Nanobody edits against a Verrucomicrobiota glutaredoxin family protein

The starting design was a nanobody that sat on its target, a glutaredoxin family protein from Verrucomicrobiota, mainly through CDR3, with support from CDR2. Its outcome and all those below were judged from computed structures, with nothing measured. Residues are numbered sequentially along each chain, without an antibody numbering scheme.

Target sequence: MKEKPIVYVKSGCPWCIEAEAYLKKKGIEYTVKEVRSDPAAMAEMVEISGQSKAPTMKLGGAVLADFGVEELVPFLAEQGVS

Starting nanobody: EVQLQASGGGLVQAGGSLRLSCAASGSVRSINTSAWYRQSPGKERELVAKSTVWGIYYADSVKGRFTISNDAAKNTVDLQMNSLKPEDTAVYYCNALVRLPRPGLKVIVDVWGQGTQVTVSS

In CDR3, the binder's Lys106 and Ile108 made backbone hydrogen bonds with Ala65 and Val63 of a target strand. Around them, Leu97 rested on the target's Ile48 and Ser49, Leu105 on Glu71, Val107 on Phe75 and Val109 on Ala62. The binder's Arg102 and Lys106 formed salt bridges with the target's Glu78 and Asp66. In CDR2, Lys50 paired with the target's Glu47, and Trp54 lay against its Val46 and Ser52. Edits were made to the binder, each time on the best design so far, called the reference.

Trp54→Tyr ranked about level with the starting design. The tyrosine kept the packing on the target's Val46 and replaced the packing on Ser52 with a hydrogen bond, apparently an even trade. Tryptophan stayed.

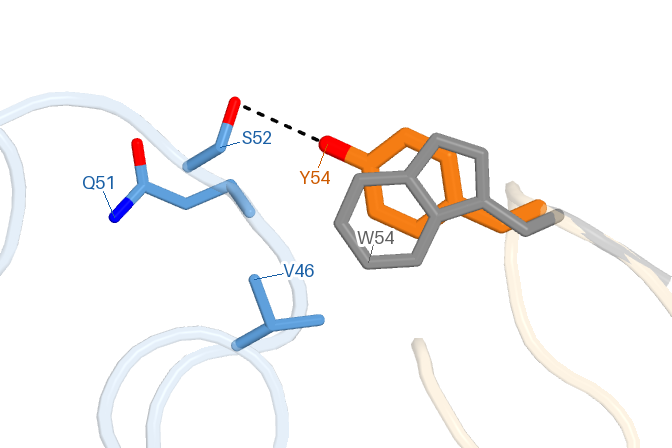
Trp54→Tyr near the target's Val46, Gln51 and Ser52, with the old side chain gray, the new one orange and target residues blue. Here and below, any dashes link polar atoms that lie close in one sampled model; the discussion ignores those that don't recur across predictions.

Leu97→Arg had a strongly negative predicted effect. The leucine had packed on the target's Ile48 and Ser49, whereas the variant could not be placed reliably. A charged group was probably a poor match for the nonpolar surface of Ile48.

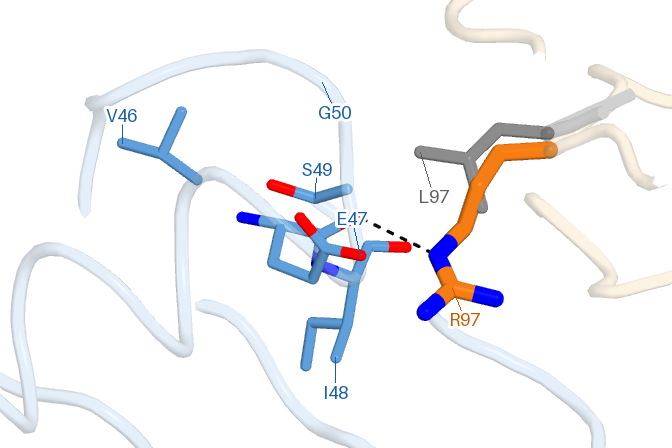
Leu97→Arg beside the target's Val46, Glu47, Ile48, Ser49 and Gly50.

Val53→Ser left the ranking essentially unchanged and was not kept. The valine in CDR2 had only grazed the target's Gly50. Serine made no lasting contact, while the binder's Trp54 now packed on that glycine, so little seemed to be lost.

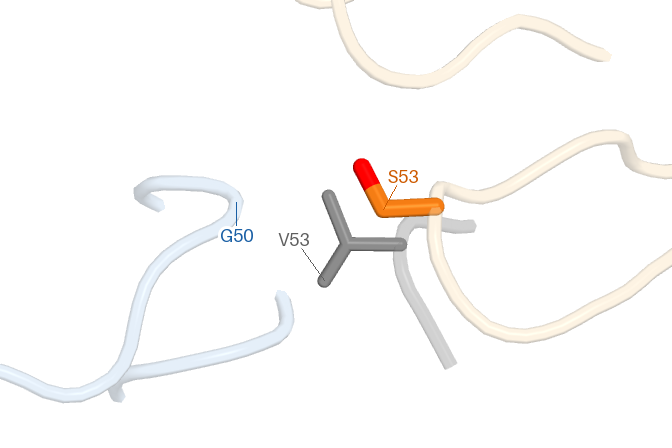
Val53→Ser with the target's Gly50.

For Thr33→Asp, in CDR1, the predicted effect was neutral. Threonine had brushed the target's Gly50, and aspartate brushed both Val46 and Gly50. Such light contact may explain why the charge was tolerated. The reference stood.

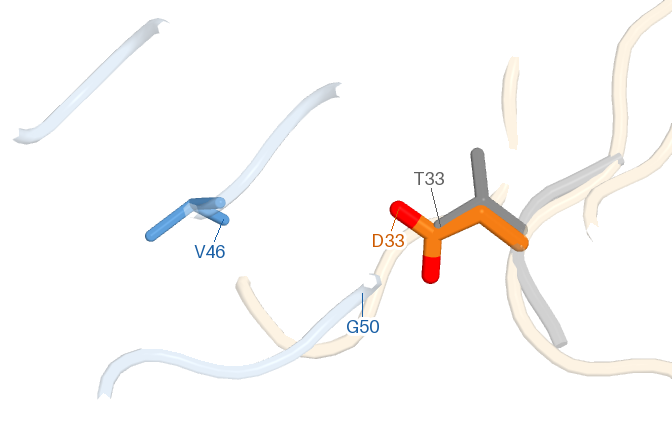
Thr33→Asp next to the target's Val46 and Gly50.

Lys50→Gly ranked far worse. It removed the salt bridge to the target's Glu47, and no dependable binding pose emerged. The charge pair may have been an anchor, although a glycine could also have loosened the binder's own structure.

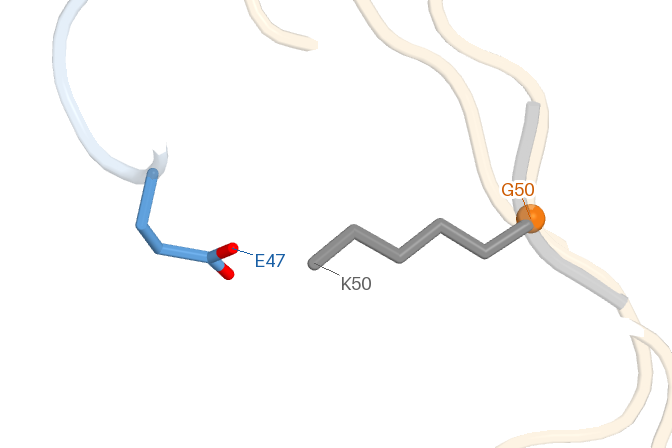
Lys50→Gly, with the variant laid onto the earlier design's pose and the target's Glu47 drawn.

With Val107→Met the design also ranked far worse. Valine had packed on the target's Phe75, but the methionine variant's position was uncertain. Both side chains are nonpolar, so shape was the likelier problem: the long, unbranched chain may have fitted badly between the residues that bonded to the target strand.

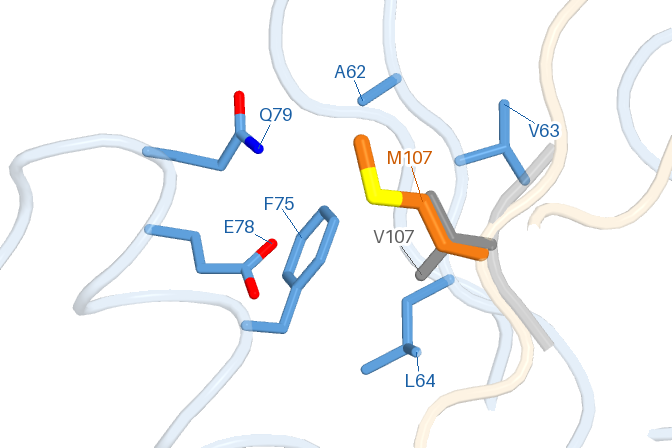
Val107→Met among the target's Ala62, Val63, Leu64, Phe75, Glu78 and Gln79.

The predicted effect of Val109→His was strongly negative. Valine had sat against Ala62 on the target strand, and histidine gave no trustworthy complex. A larger, more polar ring may have been hard to accommodate so near the paired backbones.

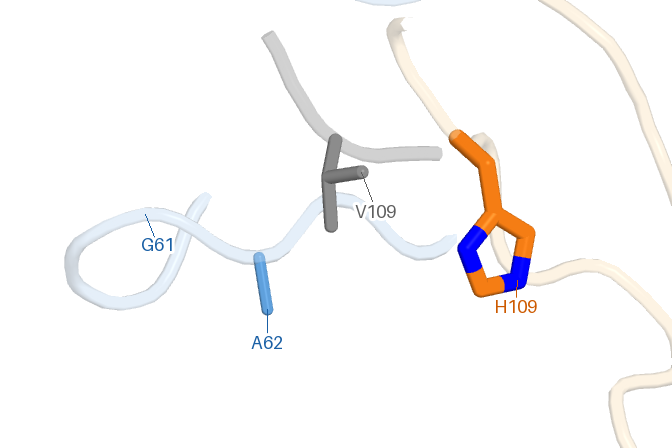
Val109→His by the target's Gly61 and Ala62.

Arg99→Gln ranked better and became the reference. Neither side chain at this CDR3 position held a steady contact with the target, so the contacts did not explain the gain. An indirect effect of charge or loop shape was possible.

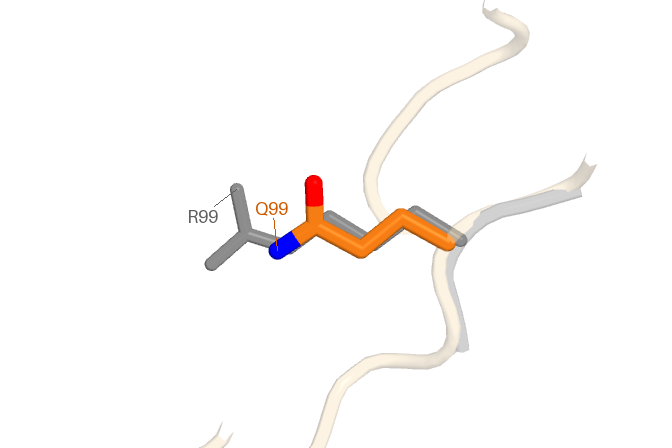
Arg99→Gln, with no target residue close enough to be drawn.

Lys50→Arg/Arg102→Asp ranked far below the new reference. The original residues had formed salt bridges with the target's Glu47 and Glu78, and the variant had no reliable pose. Arginine kept the charge at position 50, while aspartate put a negative charge where Glu78 had met a positive one. Repulsion was a plausible cause, but the two edits were not tested separately.

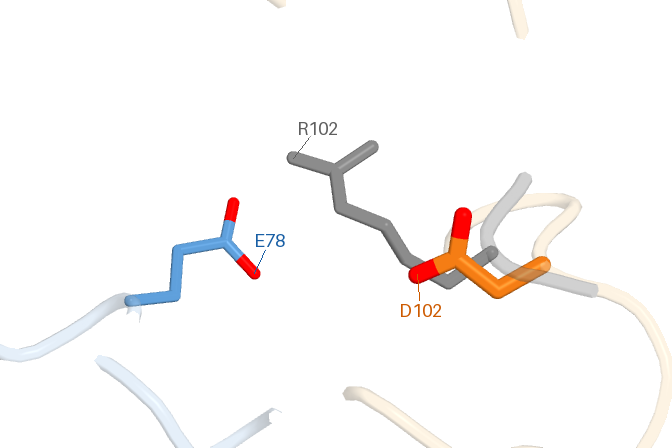
Arg102→Asp, one of the paired edits, with the target's Glu78.

Leu97→Tyr had a positive predicted effect and was carried forward. Where leucine had packed on the target's Ile48 and Ser49, tyrosine packed on Ile48, and the surrounding interface shifted. In CDR1, Asn32 gained a hydrogen bond to the target's Ser49 backbone and packing on Gly50, while Thr33 bonded to the Glu47 backbone. The binder's Arg102 and Val109 lost their packing on Glu78 and Ala62. The ring may have preserved a nonpolar contact while seating the binder so that CDR1 could engage.

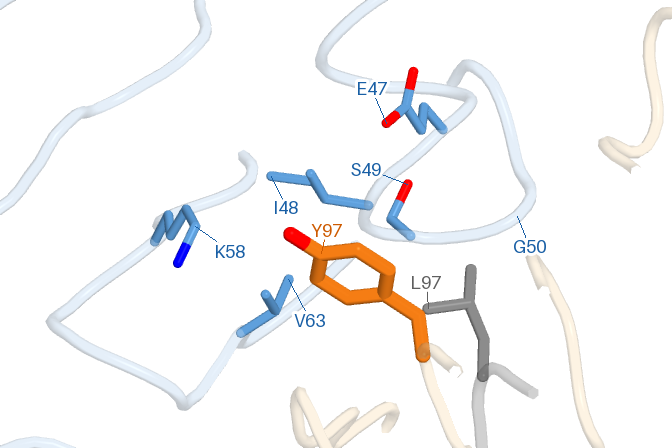
Leu97→Tyr among the target's Glu47, Ile48, Ser49, Gly50, Lys58 and Val63.

Thr33→Arg/Ile108→Leu ranked worse. Arginine exchanged threonine's hydrogen bond to the target's Glu47 backbone for a salt bridge with that residue. Leucine kept isoleucine's packing on Ser49 and Val63 and its backbone bond. Some packing appeared elsewhere, but the binder's Asn32 let go of the target's Ser49 and Gly50, and Trp54 lost Met42. Disturbing CDR1 may have cost more than the salt bridge returned, though neither edit could be blamed alone.

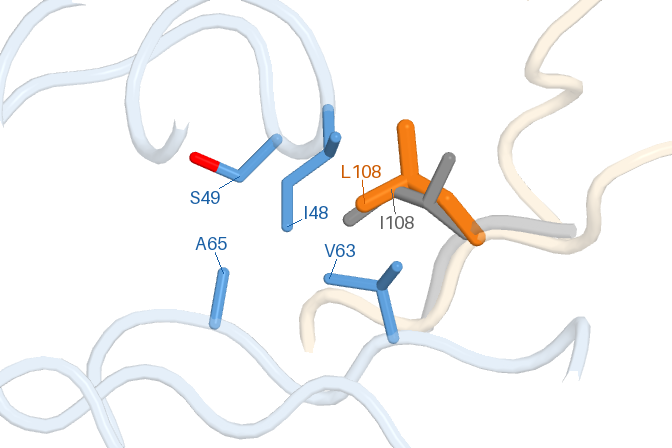
Ile108→Leu, one of the paired edits, near the target's Ile48, Ser49, Val63 and Ala65.

Trp54→Leu made no real difference to the ranking and was set aside. In the reference, tryptophan covered Met42, Ala43 and Val46 on a target helix, and leucine retained the latter two. The binder's Lys50 and Val53 also lost packing on the target's Glu47 and Gly50. An aromatic ring appeared to be optional here.

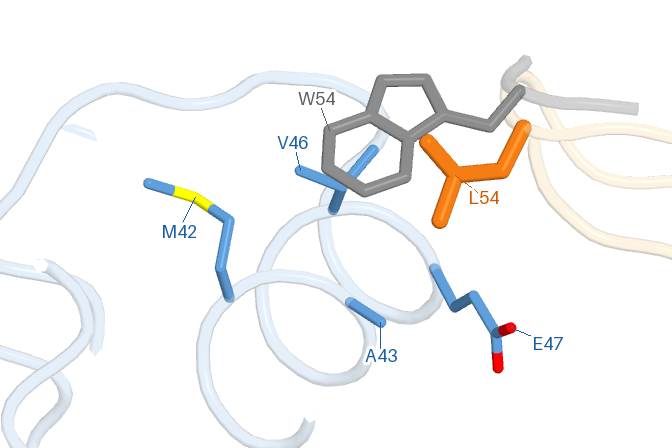
Trp54→Leu against the target's Met42, Ala43, Val46 and Glu47.

Val53→Thr/Val107→Leu had a neutral predicted effect, leaving the reference in place. Threonine only skimmed the target's Val46 and Gly50, where valine had packed on Gly50. Leucine reached the target's Phe75, whereas Val107 had by now only lightly touched Val63 and Leu64. The binder's Tyr97 gained packing on Val63, and Trp54 lost Ala43. Gains and losses may have cancelled, but in this setting position 107 could take a larger, branched side chain.

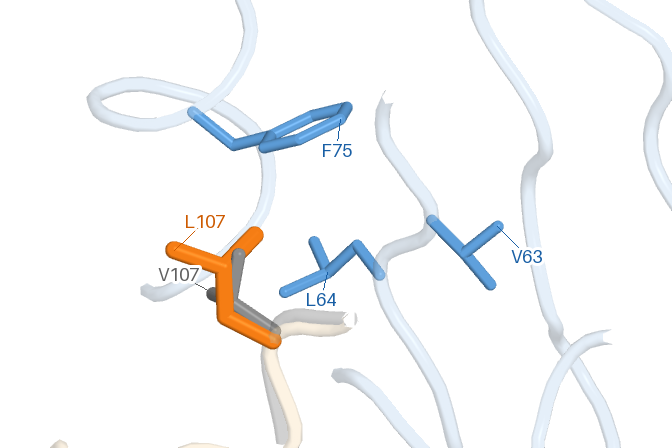
Val107→Leu, one of the paired edits, with the target's Val63, Leu64 and Phe75.

Tyr97→Asp ranked far worse. The ring that had packed on the target's Ile48 was gone, and the prediction could not settle on a pose. Since arginine had also fared badly here, the site seemed to reject either charge.

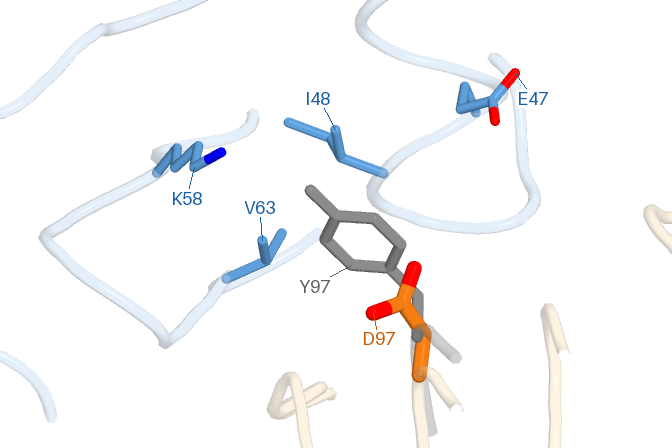
Tyr97→Asp near the target's Glu47, Ile48, Lys58 and Val63.

Leu105→Asn ranked about the same and was not adopted. Leucine had packed on the target's Glu71, while asparagine found no steady partner. Other contacts reshuffled: the binder's Lys106 traded packing on Ala65 for a hydrogen bond to the Asp66 backbone, and Asn32 lost its bond to the target's Ser49. The leucine's contact appeared dispensable.

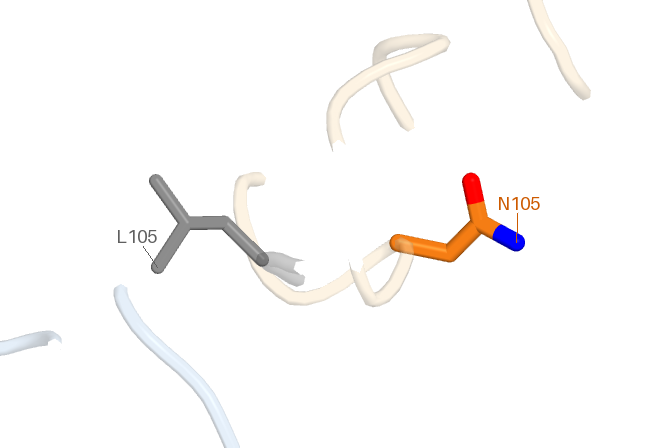
Leu105→Asn, with the old binder laid onto the new pose and no target residue close enough to be drawn.

The predicted effect of Trp54→Met was negligible, so tryptophan remained. Like leucine, methionine kept the packing on the target's Ala43 and Val46 and gave up Met42. Every residue tried here had covered Val46, which may have been what mattered.

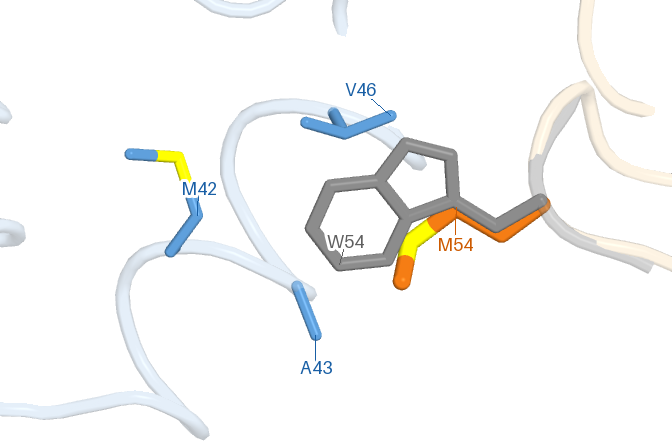
Trp54→Met beside the target's Met42, Ala43 and Val46.

Val53→Pro/Leu105→Met ranked better and became the reference. Proline kept valine's packing on the target's Gly50 and added Val46. Methionine kept leucine's contact with Glu71 and extended to Phe75. Each enlarged a packed surface, and proline may also have stiffened CDR2, but the gain could be credited only to the pair.

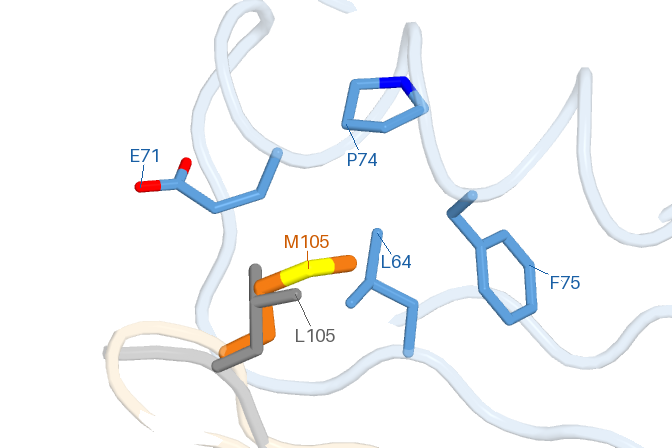
Leu105→Met, one of the paired edits, near the target's Leu64, Glu71, Pro74 and Phe75.

Ser30→Lys/Val98→Ile left the ranking much as it was and was not retained. Neither position, in CDR1 and CDR3 respectively, made steady contact with the target before or after, consistent with the lack of effect.

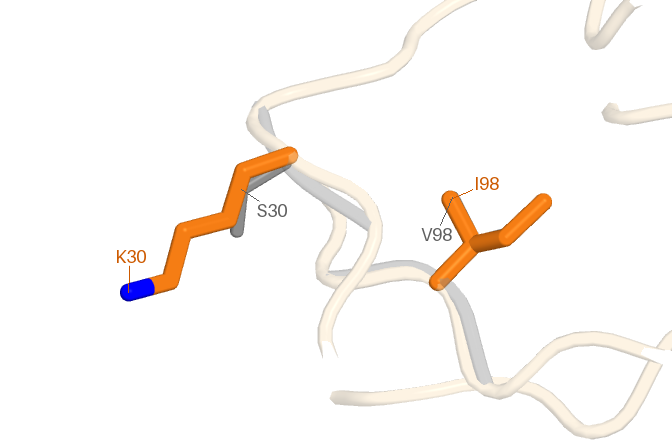
Ser30→Lys/Val98→Ile, with no target residue close enough to be drawn.

Tyr97→Gln had a strongly negative predicted effect. In this reference, tyrosine spanned the target's Ile48, Lys58 and Val63. Glutamine retained only Ile48 and added a hydrogen bond to the Glu47 backbone. CDR3 gained packing elsewhere, but the binder's Asn32 lost the target's Gly50, Thr33 lost its bond to Glu47, and Pro53 lost Val46. Even an uncharged polar side chain seemed unable to replace a substantial hydrophobic surface here.

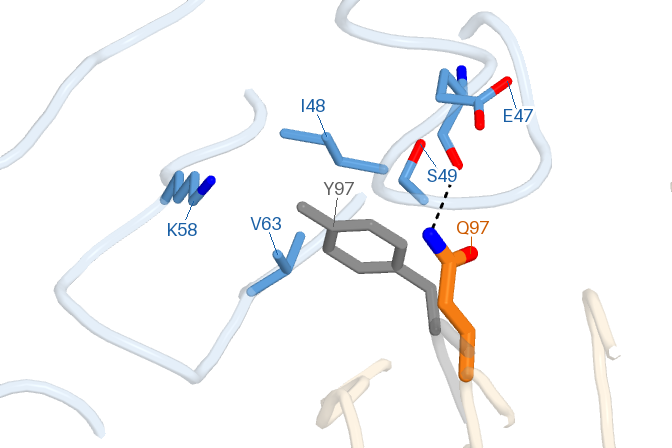
Tyr97→Gln among the target's Glu47, Ile48, Ser49, Lys58 and Val63.

The best design overall carried Val53→Pro/Leu97→Tyr/Arg99→Gln/Leu105→Met. It ranked far better than the start, and its interface was predicted with confidence.

Final nanobody: EVQLQASGGGLVQAGGSLRLSCAASGSVRSINTSAWYRQSPGKERELVAKSTPWGIYYADSVKGRFTISNDAAKNTVDLQMNSLKPEDTAVYYCNAYVQLPRPGMKVIVDVWGQGTQVTVSS

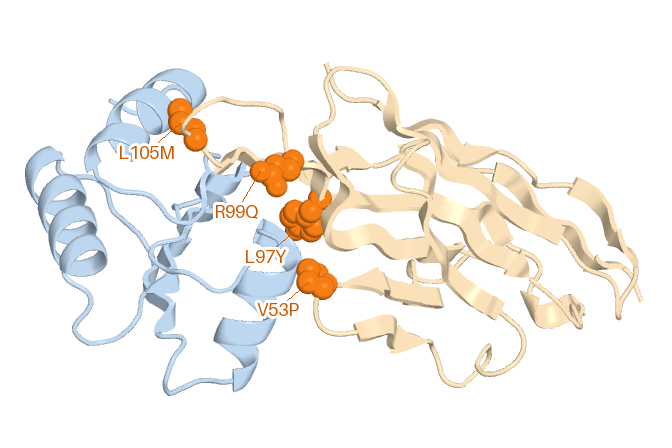
The whole final complex, with the target pale blue, the binder pale orange and the side chains that differ from the start as orange spheres.

The predictions favored a binder that paired its CDR3 backbone with the target's strand, finally through Lys106, Ile108 and Asp110 against Ala65, Val63 and Gly61. Binder position 97 needed a bulky, largely hydrophobic side chain over the target's Ile48, with tyrosine the best tried. Positive residues at binder positions 50 and 102 suited the target's Glu47 and Glu78, although only position 50 was tested alone. Asn32 and Thr33 in CDR1 supplied hydrogen bonds to the target backbone at Ser49 and Glu47.

Binder position 54 accepted several large aromatic or aliphatic residues over the target's Val46. Pro53 and Met105 were favored together, and glutamine was preferred to arginine at 99. The predictions argued against arginine, aspartate or glutamine at binder position 97, glycine at 50, methionine at 107 and histidine at 109, as well as the pairs Arg50/Asp102 and Arg33/Leu108.